Engineer: A phenylalanine sits between two arginines in a loop of our target, a fungal yippee-like protein. We have a 91-residue minibinder for that site.

Target: MDLACTNCKTLLGNERNIESRRFRGHLGKAILITDVVGVKEGELLERNLTTGRHIVRDISCRGCNEVVGWTYVMADEPSEKYKLGKFILEDELLQKVEPSREKNDPTPSLSKL

Starting binder: QNLKVKLTNEEFAAIARVYYAYIAKNIPVPESFEKKVIKFYDKHGLAPDQSVPKEVEEVEFSKEELEEILEMAKNVDDEKAKKLIEELLKQ

In silico complex, binder last:
């Protein structure tokens, strides 16, 4: 299943790239995911997380500019380095969508127009 | 034997981060440890920006549980968690 922004339906990723659904973000449940699309990365931010000092960038939906999560750039603790280059997406800001277009989408395609 | 210990928020979080390293790889974690980690974050409403450790209530660990968490800490190369668990096991 594809993962889309719940606000504007912009494609953000795919479930096959999820490493874990058991992470936590600001809004509750979050996913740790290895690859995302459709986002903009913000400035480097120093975060003193309960798991140690990190440097992250917020990631925002390109379609609506809502912050949907962050990416890990640096971690002080060696045990946290597995997160580097990976992403957190807030579960509440996501919706699952069908990736295939072989089955007719009930919504008319703009390509027909 | 069960051990009742007092841990600061920072000390517990140092142990708890081992949990996240394991679940990121879908490796099983002891249920009792998972419940303690989830309870800690739910109780304190912690998010990435949480800044001040608070003294936590007494936490009860079995010796077997601490030994399992010690092996987890070794496998993810978490020296701070390892040292803390080793000190707890000396009691």
């Amino acid at each position: 299943m594809d993962l889309a922004c719940t606000n504007c339906k912009t494609l953000l990723g795919n479930e096959r790239n999820i490493e874990s659904r058991r992470f936590r973000g600001h809004l509750g449940k979050a996913i740790l995911i290895t690859d995302v699309v459709g986002v903009k990365e913000g400035e480097l931010l120093e975060r003193n997380l309960t798991t140690g000092r990190h440097i992250v960038r917020d990631i925002s939906c390109r379609g609506c500019n809502e912050v949907v999560g962050w990416t890990y750039v640096m971690a002080d603790e060696p045990s946290e380095k597995y997160k580097l280059g990976k992403f957190i997406l807030e579960d509440e800001l996501l919706q699952k969508v069908e990736p295939s277009r072989e089955k007719n989408d009930p919504t008319p395609s703009l390509s027909k127009l | 034997q069960n051990l009742k210990v007092k841990l600061t928020n920072e000390e517990f979080a140092a142990i708890a981060r081992v949990y996240y390293a394991y679940i990121a790889k879908n490796i099983p974690v002891p249920e009792s440890f998972e419940k303690k980690v989830i309870k800690f974050y739910d109780k304190h409403g912690l998010a990435p920006d949480q800044s001040v450790p608070k003294e936590v209530e007494e936490v009860e660990f079995s010796k077997e549980e601490l030994e399992e968490i010690l092996e987890m800490a070794k496998n993810v190369d978490d020296e701070k968690a390892k040292k803390l668990i080793e000190e707890l096991l000396k009691q």

Analyst: Those are the target's Arg22, Phe23 and Arg24. The site also includes its loop around Thr50 and a stretch from Glu77 to Tyr82. Every structure and binding effect here is computed, not measured.

Engineer: Each trial mutates the best binder so far, the parent. Do isoleucine 23 to valine and tyrosine 41 to methionine tighten or loosen binding?

Analyst: They tighten it greatly, by the predictions, and both carry forward. In the binder's first helix, Val23 still touches the target's Arg22 and Phe23. In its second, Met41 keeps contact with the target's Arg24 and Thr50 but loses the hydrogen bond to Thr50. Elsewhere, binder Leu46 reaches Arg24, and binder Lys80 forms a salt bridge with target Glu77. Neither mutation can be credited alone.

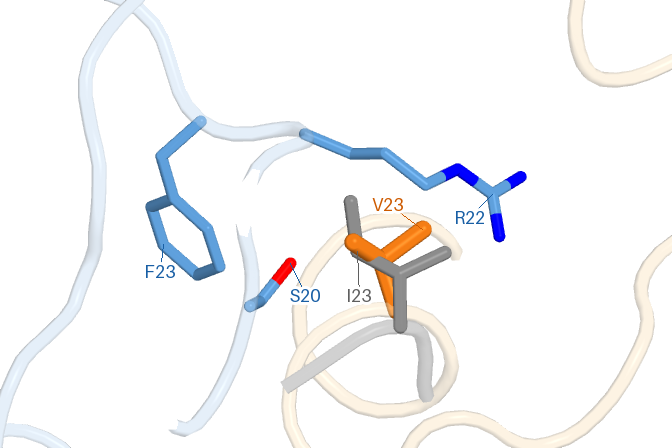
Isoleucine 23 to valine beside Ser20, Arg22 and Phe23, with the old side chain gray, the new orange and target residues blue. Dashes in these pictures mark polar contacts in a single prediction; the description keeps to bonds found in a majority of the models.

Engineer: Aspartate 42 to histidine with lysine 80 to tyrosine: help or hindrance?

Analyst: A large predicted hindrance, leaving no reliable pose. Both give up charges that form salt bridges, to the target's Arg24 and Glu77 respectively, which may explain it.

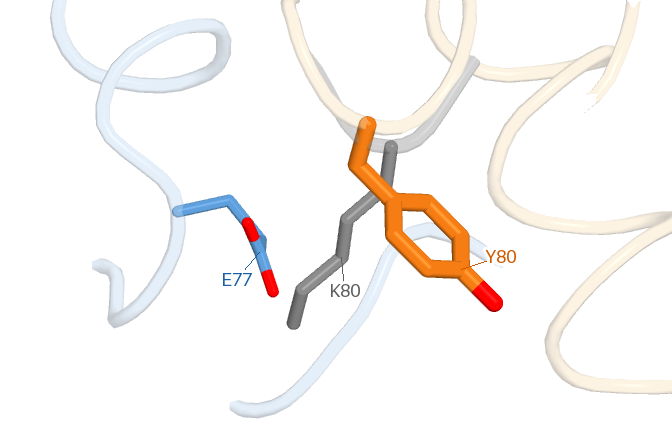
Lysine 80 to tyrosine near target Glu77, overlaid on the parent's pose.

Engineer: With arginine 17 to alanine, valine 23 to lysine and leucine 46 to isoleucine, is binding tighter or looser?

Analyst: Far looser in the model, with no trustworthy placement. Alanine cannot replace Arg17's salt bridge to target Glu77, and lysine brings positive charge toward target Arg22. Isoleucine might disturb the binder loop whose backbone bonds to target Thr50.

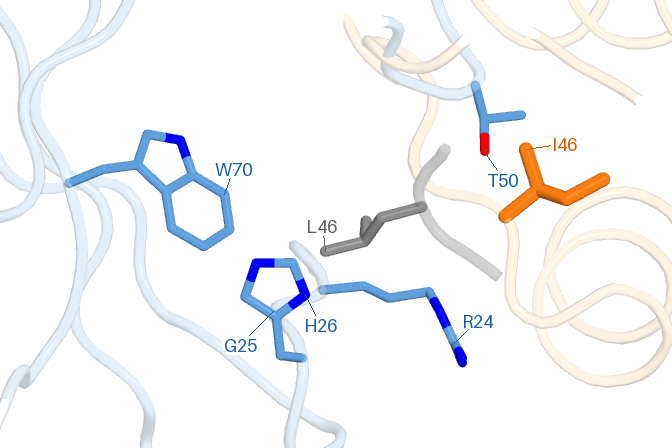
Leucine 46 to isoleucine, overlaid near target Arg24, His26 and Thr50.

Engineer: Is alanine 21 to glutamate with proline 48 to serine worth synthesizing?

Analyst: No, predicted binding is much worse, and the pose is uncertain. The parent's Ala21 touches target Tyr82, and its Pro48 touches target Thr50. Polar replacements may suit those contacts poorly, and serine also loosens the loop.

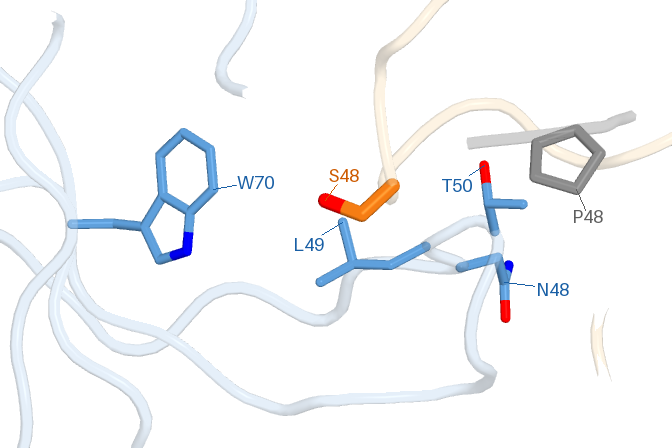
Proline 48 to serine, overlaid near target Leu49, Thr50 and Trp70.

Engineer: What should I expect from arginine 17 to tyrosine and valine 23 to alanine?

Analyst: Expect sharply diminished binding, with no settled complex. Tyrosine lacks the charge to pair with target Glu77, and alanine offers target Phe23 less surface.

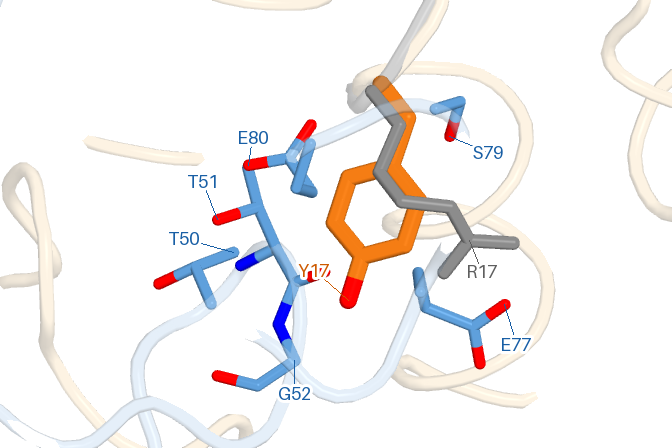
Arginine 17 to tyrosine, overlaid near target Thr51, Glu77 and Glu80.

Engineer: Do alanine 21 to proline and alanine 24 to tyrosine tighten or loosen it?

Analyst: They loosen it greatly in the prediction, and placement becomes doubtful. Both alanines lie against target Tyr82. Proline may distort the binder's first helix, while tyrosine may crowd the spot where Ala24 also meets target Phe23.

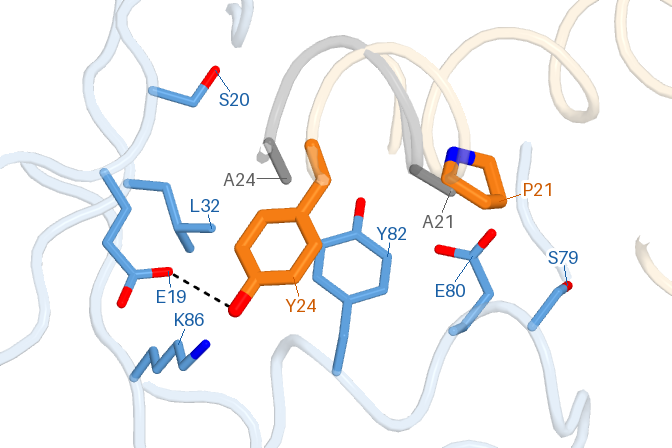
Alanine 21 to proline and alanine 24 to tyrosine near target Leu32 and Tyr82.

Engineer: Your verdict on phenylalanine 40 to tyrosine?

Analyst: A large computed hindrance, with no dependable pose. This second-helix residue has no steady target contact in the parent, so the interface doesn't explain it.

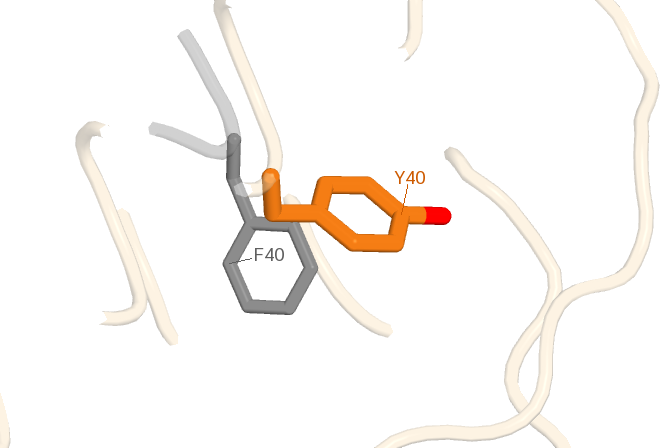
Phenylalanine 40 to tyrosine, with no target residue close enough to draw.

Engineer: Tighter or looser with glutamate 34 to aspartate and leucine 46 to phenylalanine?

Analyst: Much looser, the model says, and it cannot place the binder firmly. The shorter acid may fall short of target Arg22, and a ring may fit poorly where leucine meets target Arg24 and Gly25.

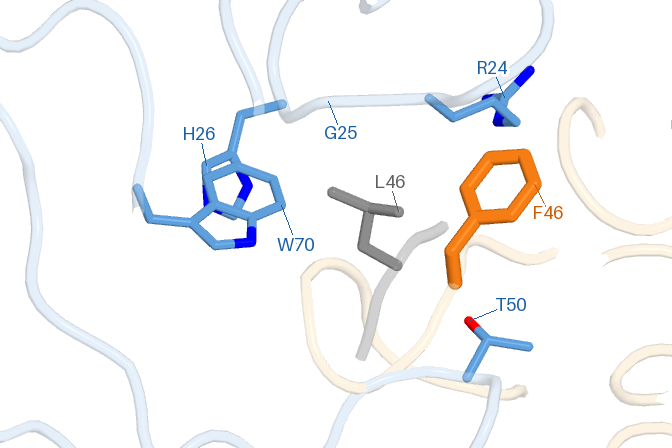
Leucine 46 to phenylalanine, overlaid near target Arg24, Gly25 and His26.

Engineer: Should I make tyrosine 20 to valine, asparagine 26 to tyrosine and valine 76 to isoleucine?

Analyst: No, expect far weaker binding and no clear pose. In the parent, Tyr20 lies against target Phe23, Asn26 hydrogen-bonds to target Glu19's backbone, and Val76 only grazes target Ser79. Losing the ring or the amide could matter.

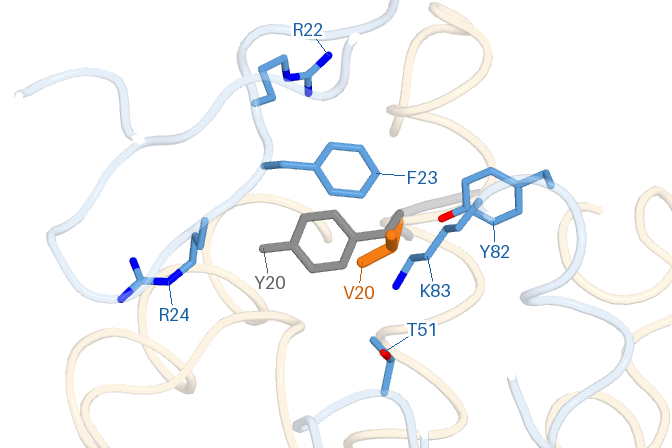
Tyrosine 20 to valine, overlaid near target Phe23, Thr51 and Tyr82.

Engineer: What is the expected effect of tyrosine 19 to phenylalanine, alanine 24 to serine and proline 48 to aspartate?

Analyst: A steep predicted loss, without a credible pose. Tyr19 merely brushes target Arg22, so I suspect the other two, which add polarity against the target's Phe23, Tyr82 and Thr50.

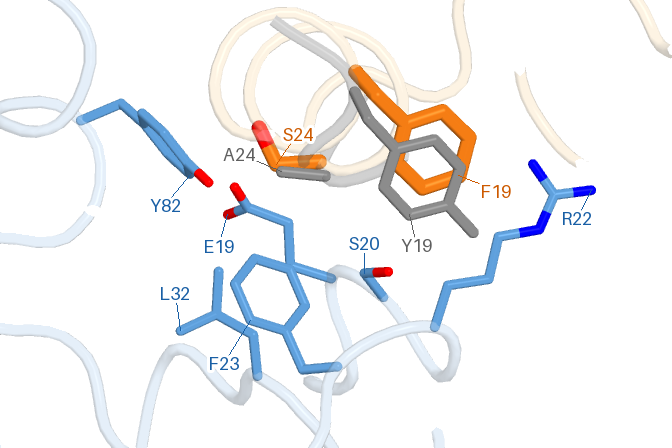
Alanine 24 to serine and tyrosine 19 to phenylalanine near target Arg22, Phe23 and Tyr82.

Engineer: Does alanine 47 to valine tighten or loosen binding?

Analyst: It loosens it greatly in the model, leaving the pose unresolved. This loop alanine only skims the target's Asn48, Leu49 and Thr50, which offers little explanation.

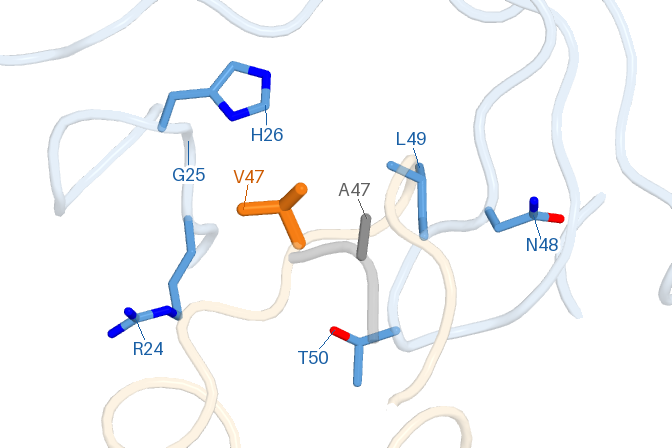
Alanine 47 to valine, overlaid near target Asn48, Leu49 and Thr50.

Engineer: Tyrosine 20 to phenylalanine with methionine 41 to glutamate: help or hindrance?

Analyst: A large predicted hindrance, with no convincing complex. One removes a hydroxyl near target Phe23, and the other adds charge beside target Arg24 and Thr50. I cannot separate their effects.

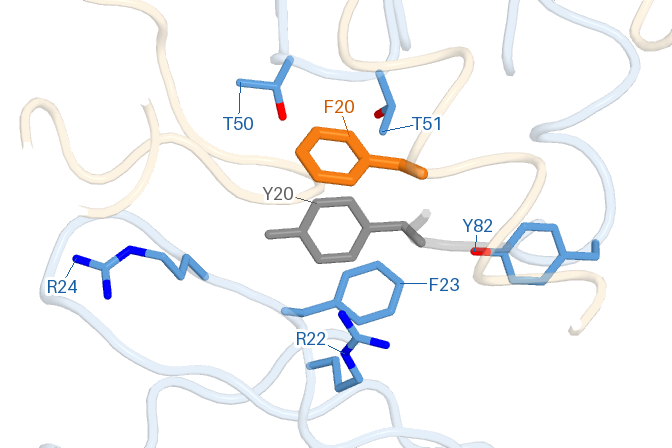
Tyrosine 20 to phenylalanine near target Phe23, Thr51 and Tyr82.

Engineer: Tighter or looser with alanine 21 to phenylalanine?

Analyst: Tighter in the prediction, so this becomes the parent. Phe21 keeps the contact with target Tyr82, probably offering that ring more nonpolar surface. Binder Tyr20 also reaches target Thr51, and binder Asp77 gains a backbone hydrogen bond with target Ser79.

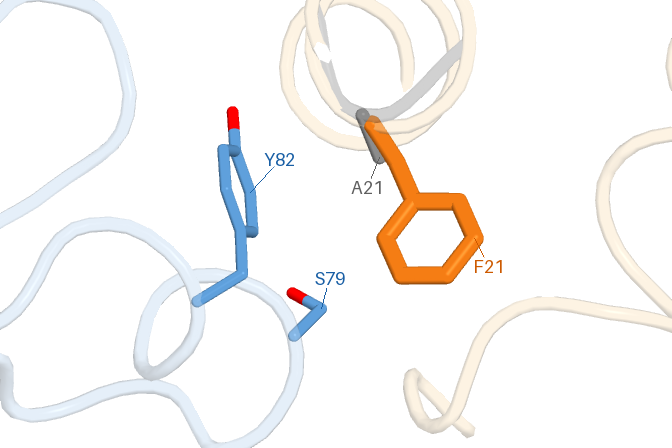
Alanine 21 to phenylalanine beside target Ser79 and Tyr82.

Engineer: Is tyrosine 20 to histidine with alanine 24 to glycine worth making?

Analyst: No, modelled binding is much worse and the placement unreliable. Both shrink side chains that touch target Phe23, and glycine may also destabilize the helix.

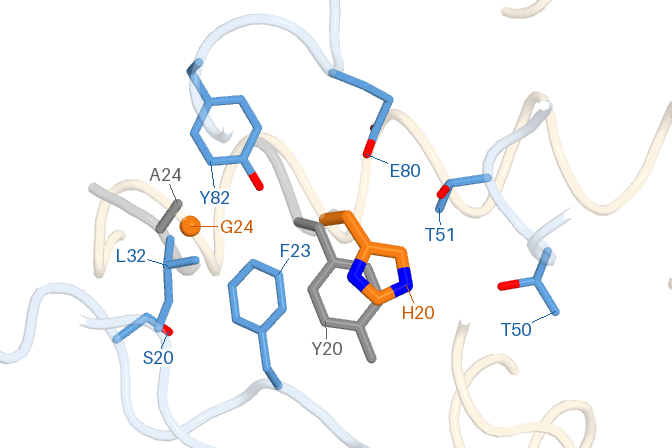
Tyrosine 20 to histidine and alanine 24 to glycine near target Phe23 and Tyr82.

Engineer: What should I expect from phenylalanine 40 to tyrosine, methionine 41 to glutamate and alanine 47 to valine?

Analyst: Expect enhanced binding, and all three carry forward. Where methionine only packed, Glu41 forms a salt bridge with target Arg24 and a hydrogen bond to target Thr50. Tyr40 keeps this parent's contact with Thr50, Val47 touches the target only lightly, and binder Gln50 now meets target Asn48. Each appeared in an earlier losing trial, so their value may depend on one another or on Phe21.

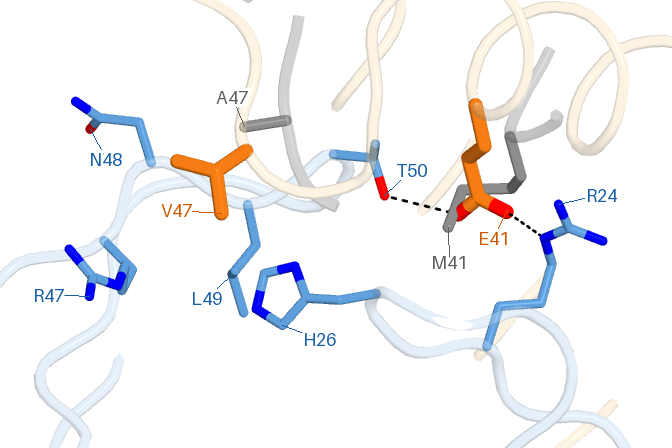
Methionine 41 to glutamate and alanine 47 to valine near target Arg24, His26 and Thr50.

Engineer: Do leucine 46 to valine and aspartate 77 to glutamate tighten or loosen it?

Analyst: They loosen it greatly, by the predictions, with no secure pose. Both parent residues make backbone hydrogen bonds, to the target's Thr50 and Ser79 respectively. New side chains might shift those loops, and valine has less reach toward target Gly25 and His26.

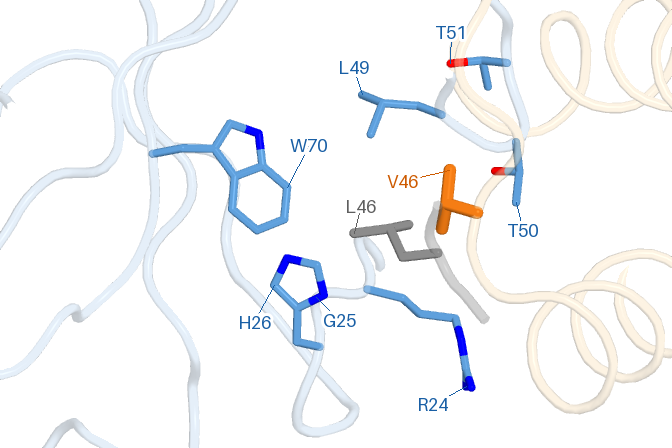
Leucine 46 to valine, overlaid near target Gly25, His26 and Thr50.

Engineer: Your verdict on arginine 17 to alanine with leucine 46 to isoleucine?

Analyst: A large computed hindrance, again without a firm placement. Alanine cannot make Arg17's bonds to target Glu77 and the Thr51 backbone, and isoleucine branches next to the backbone that holds target Thr50. Either could be responsible.

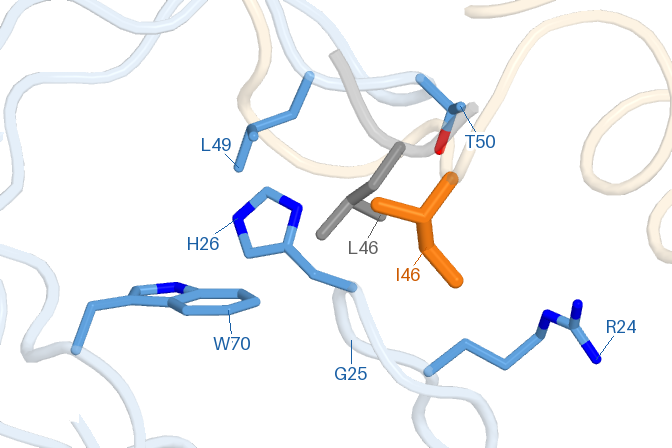
Leucine 46 to isoleucine, overlaid near target Gly25, His26 and Thr50.

Engineer: Which design is best overall?

Analyst: The one carrying Phe21, Val23, Tyr40, Glu41 and Val47. It is predicted to bind far better than the start, with a confidently modelled interface.

Final binder: QNLKVKLTNEEFAAIARVYYFYVAKNIPVPESFEKKVIKYEDKHGLVPDQSVPKEVEEVEFSKEELEEILEMAKNVDDEKAKKLIEELLKQ

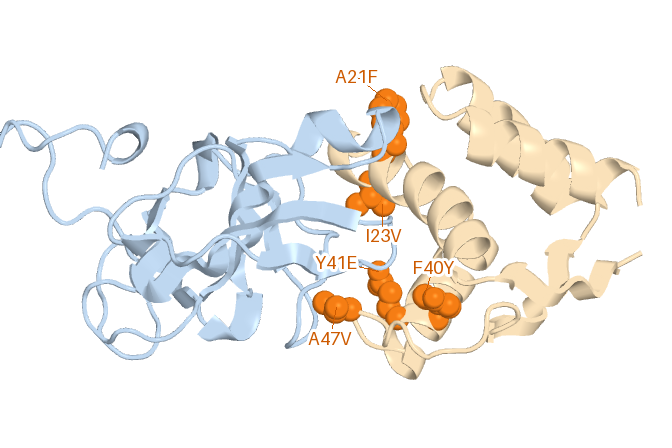
The final complex, target pale blue and binder pale orange, with side chains that differ from the start as orange spheres.

Engineer: So what does this target want?

Analyst: The predictions favor nonpolar cover for its Phe23 and Tyr82, supplied by the binder's Tyr20, Phe21, Val23 and small Ala24. They favor opposite charges around that patch: binder Glu34 for target Arg22, Glu41 and Asp42 for target Arg24, and Arg17 and Lys80 for target Glu77. The target's Thr50 takes packing from binder Tyr40 and Pro48, and hydrogen bonds from Glu41 and the Leu46 backbone.

They disfavor removing those charges, replacing Tyr20, Ala24, Leu46 or Pro48, and putting glutamate or proline at binder position 21. Those warnings come from combined mutations, so individual blame is uncertain. Positions 40, 41 and 47 show that a mutation's predicted value can change with the rest of the binder.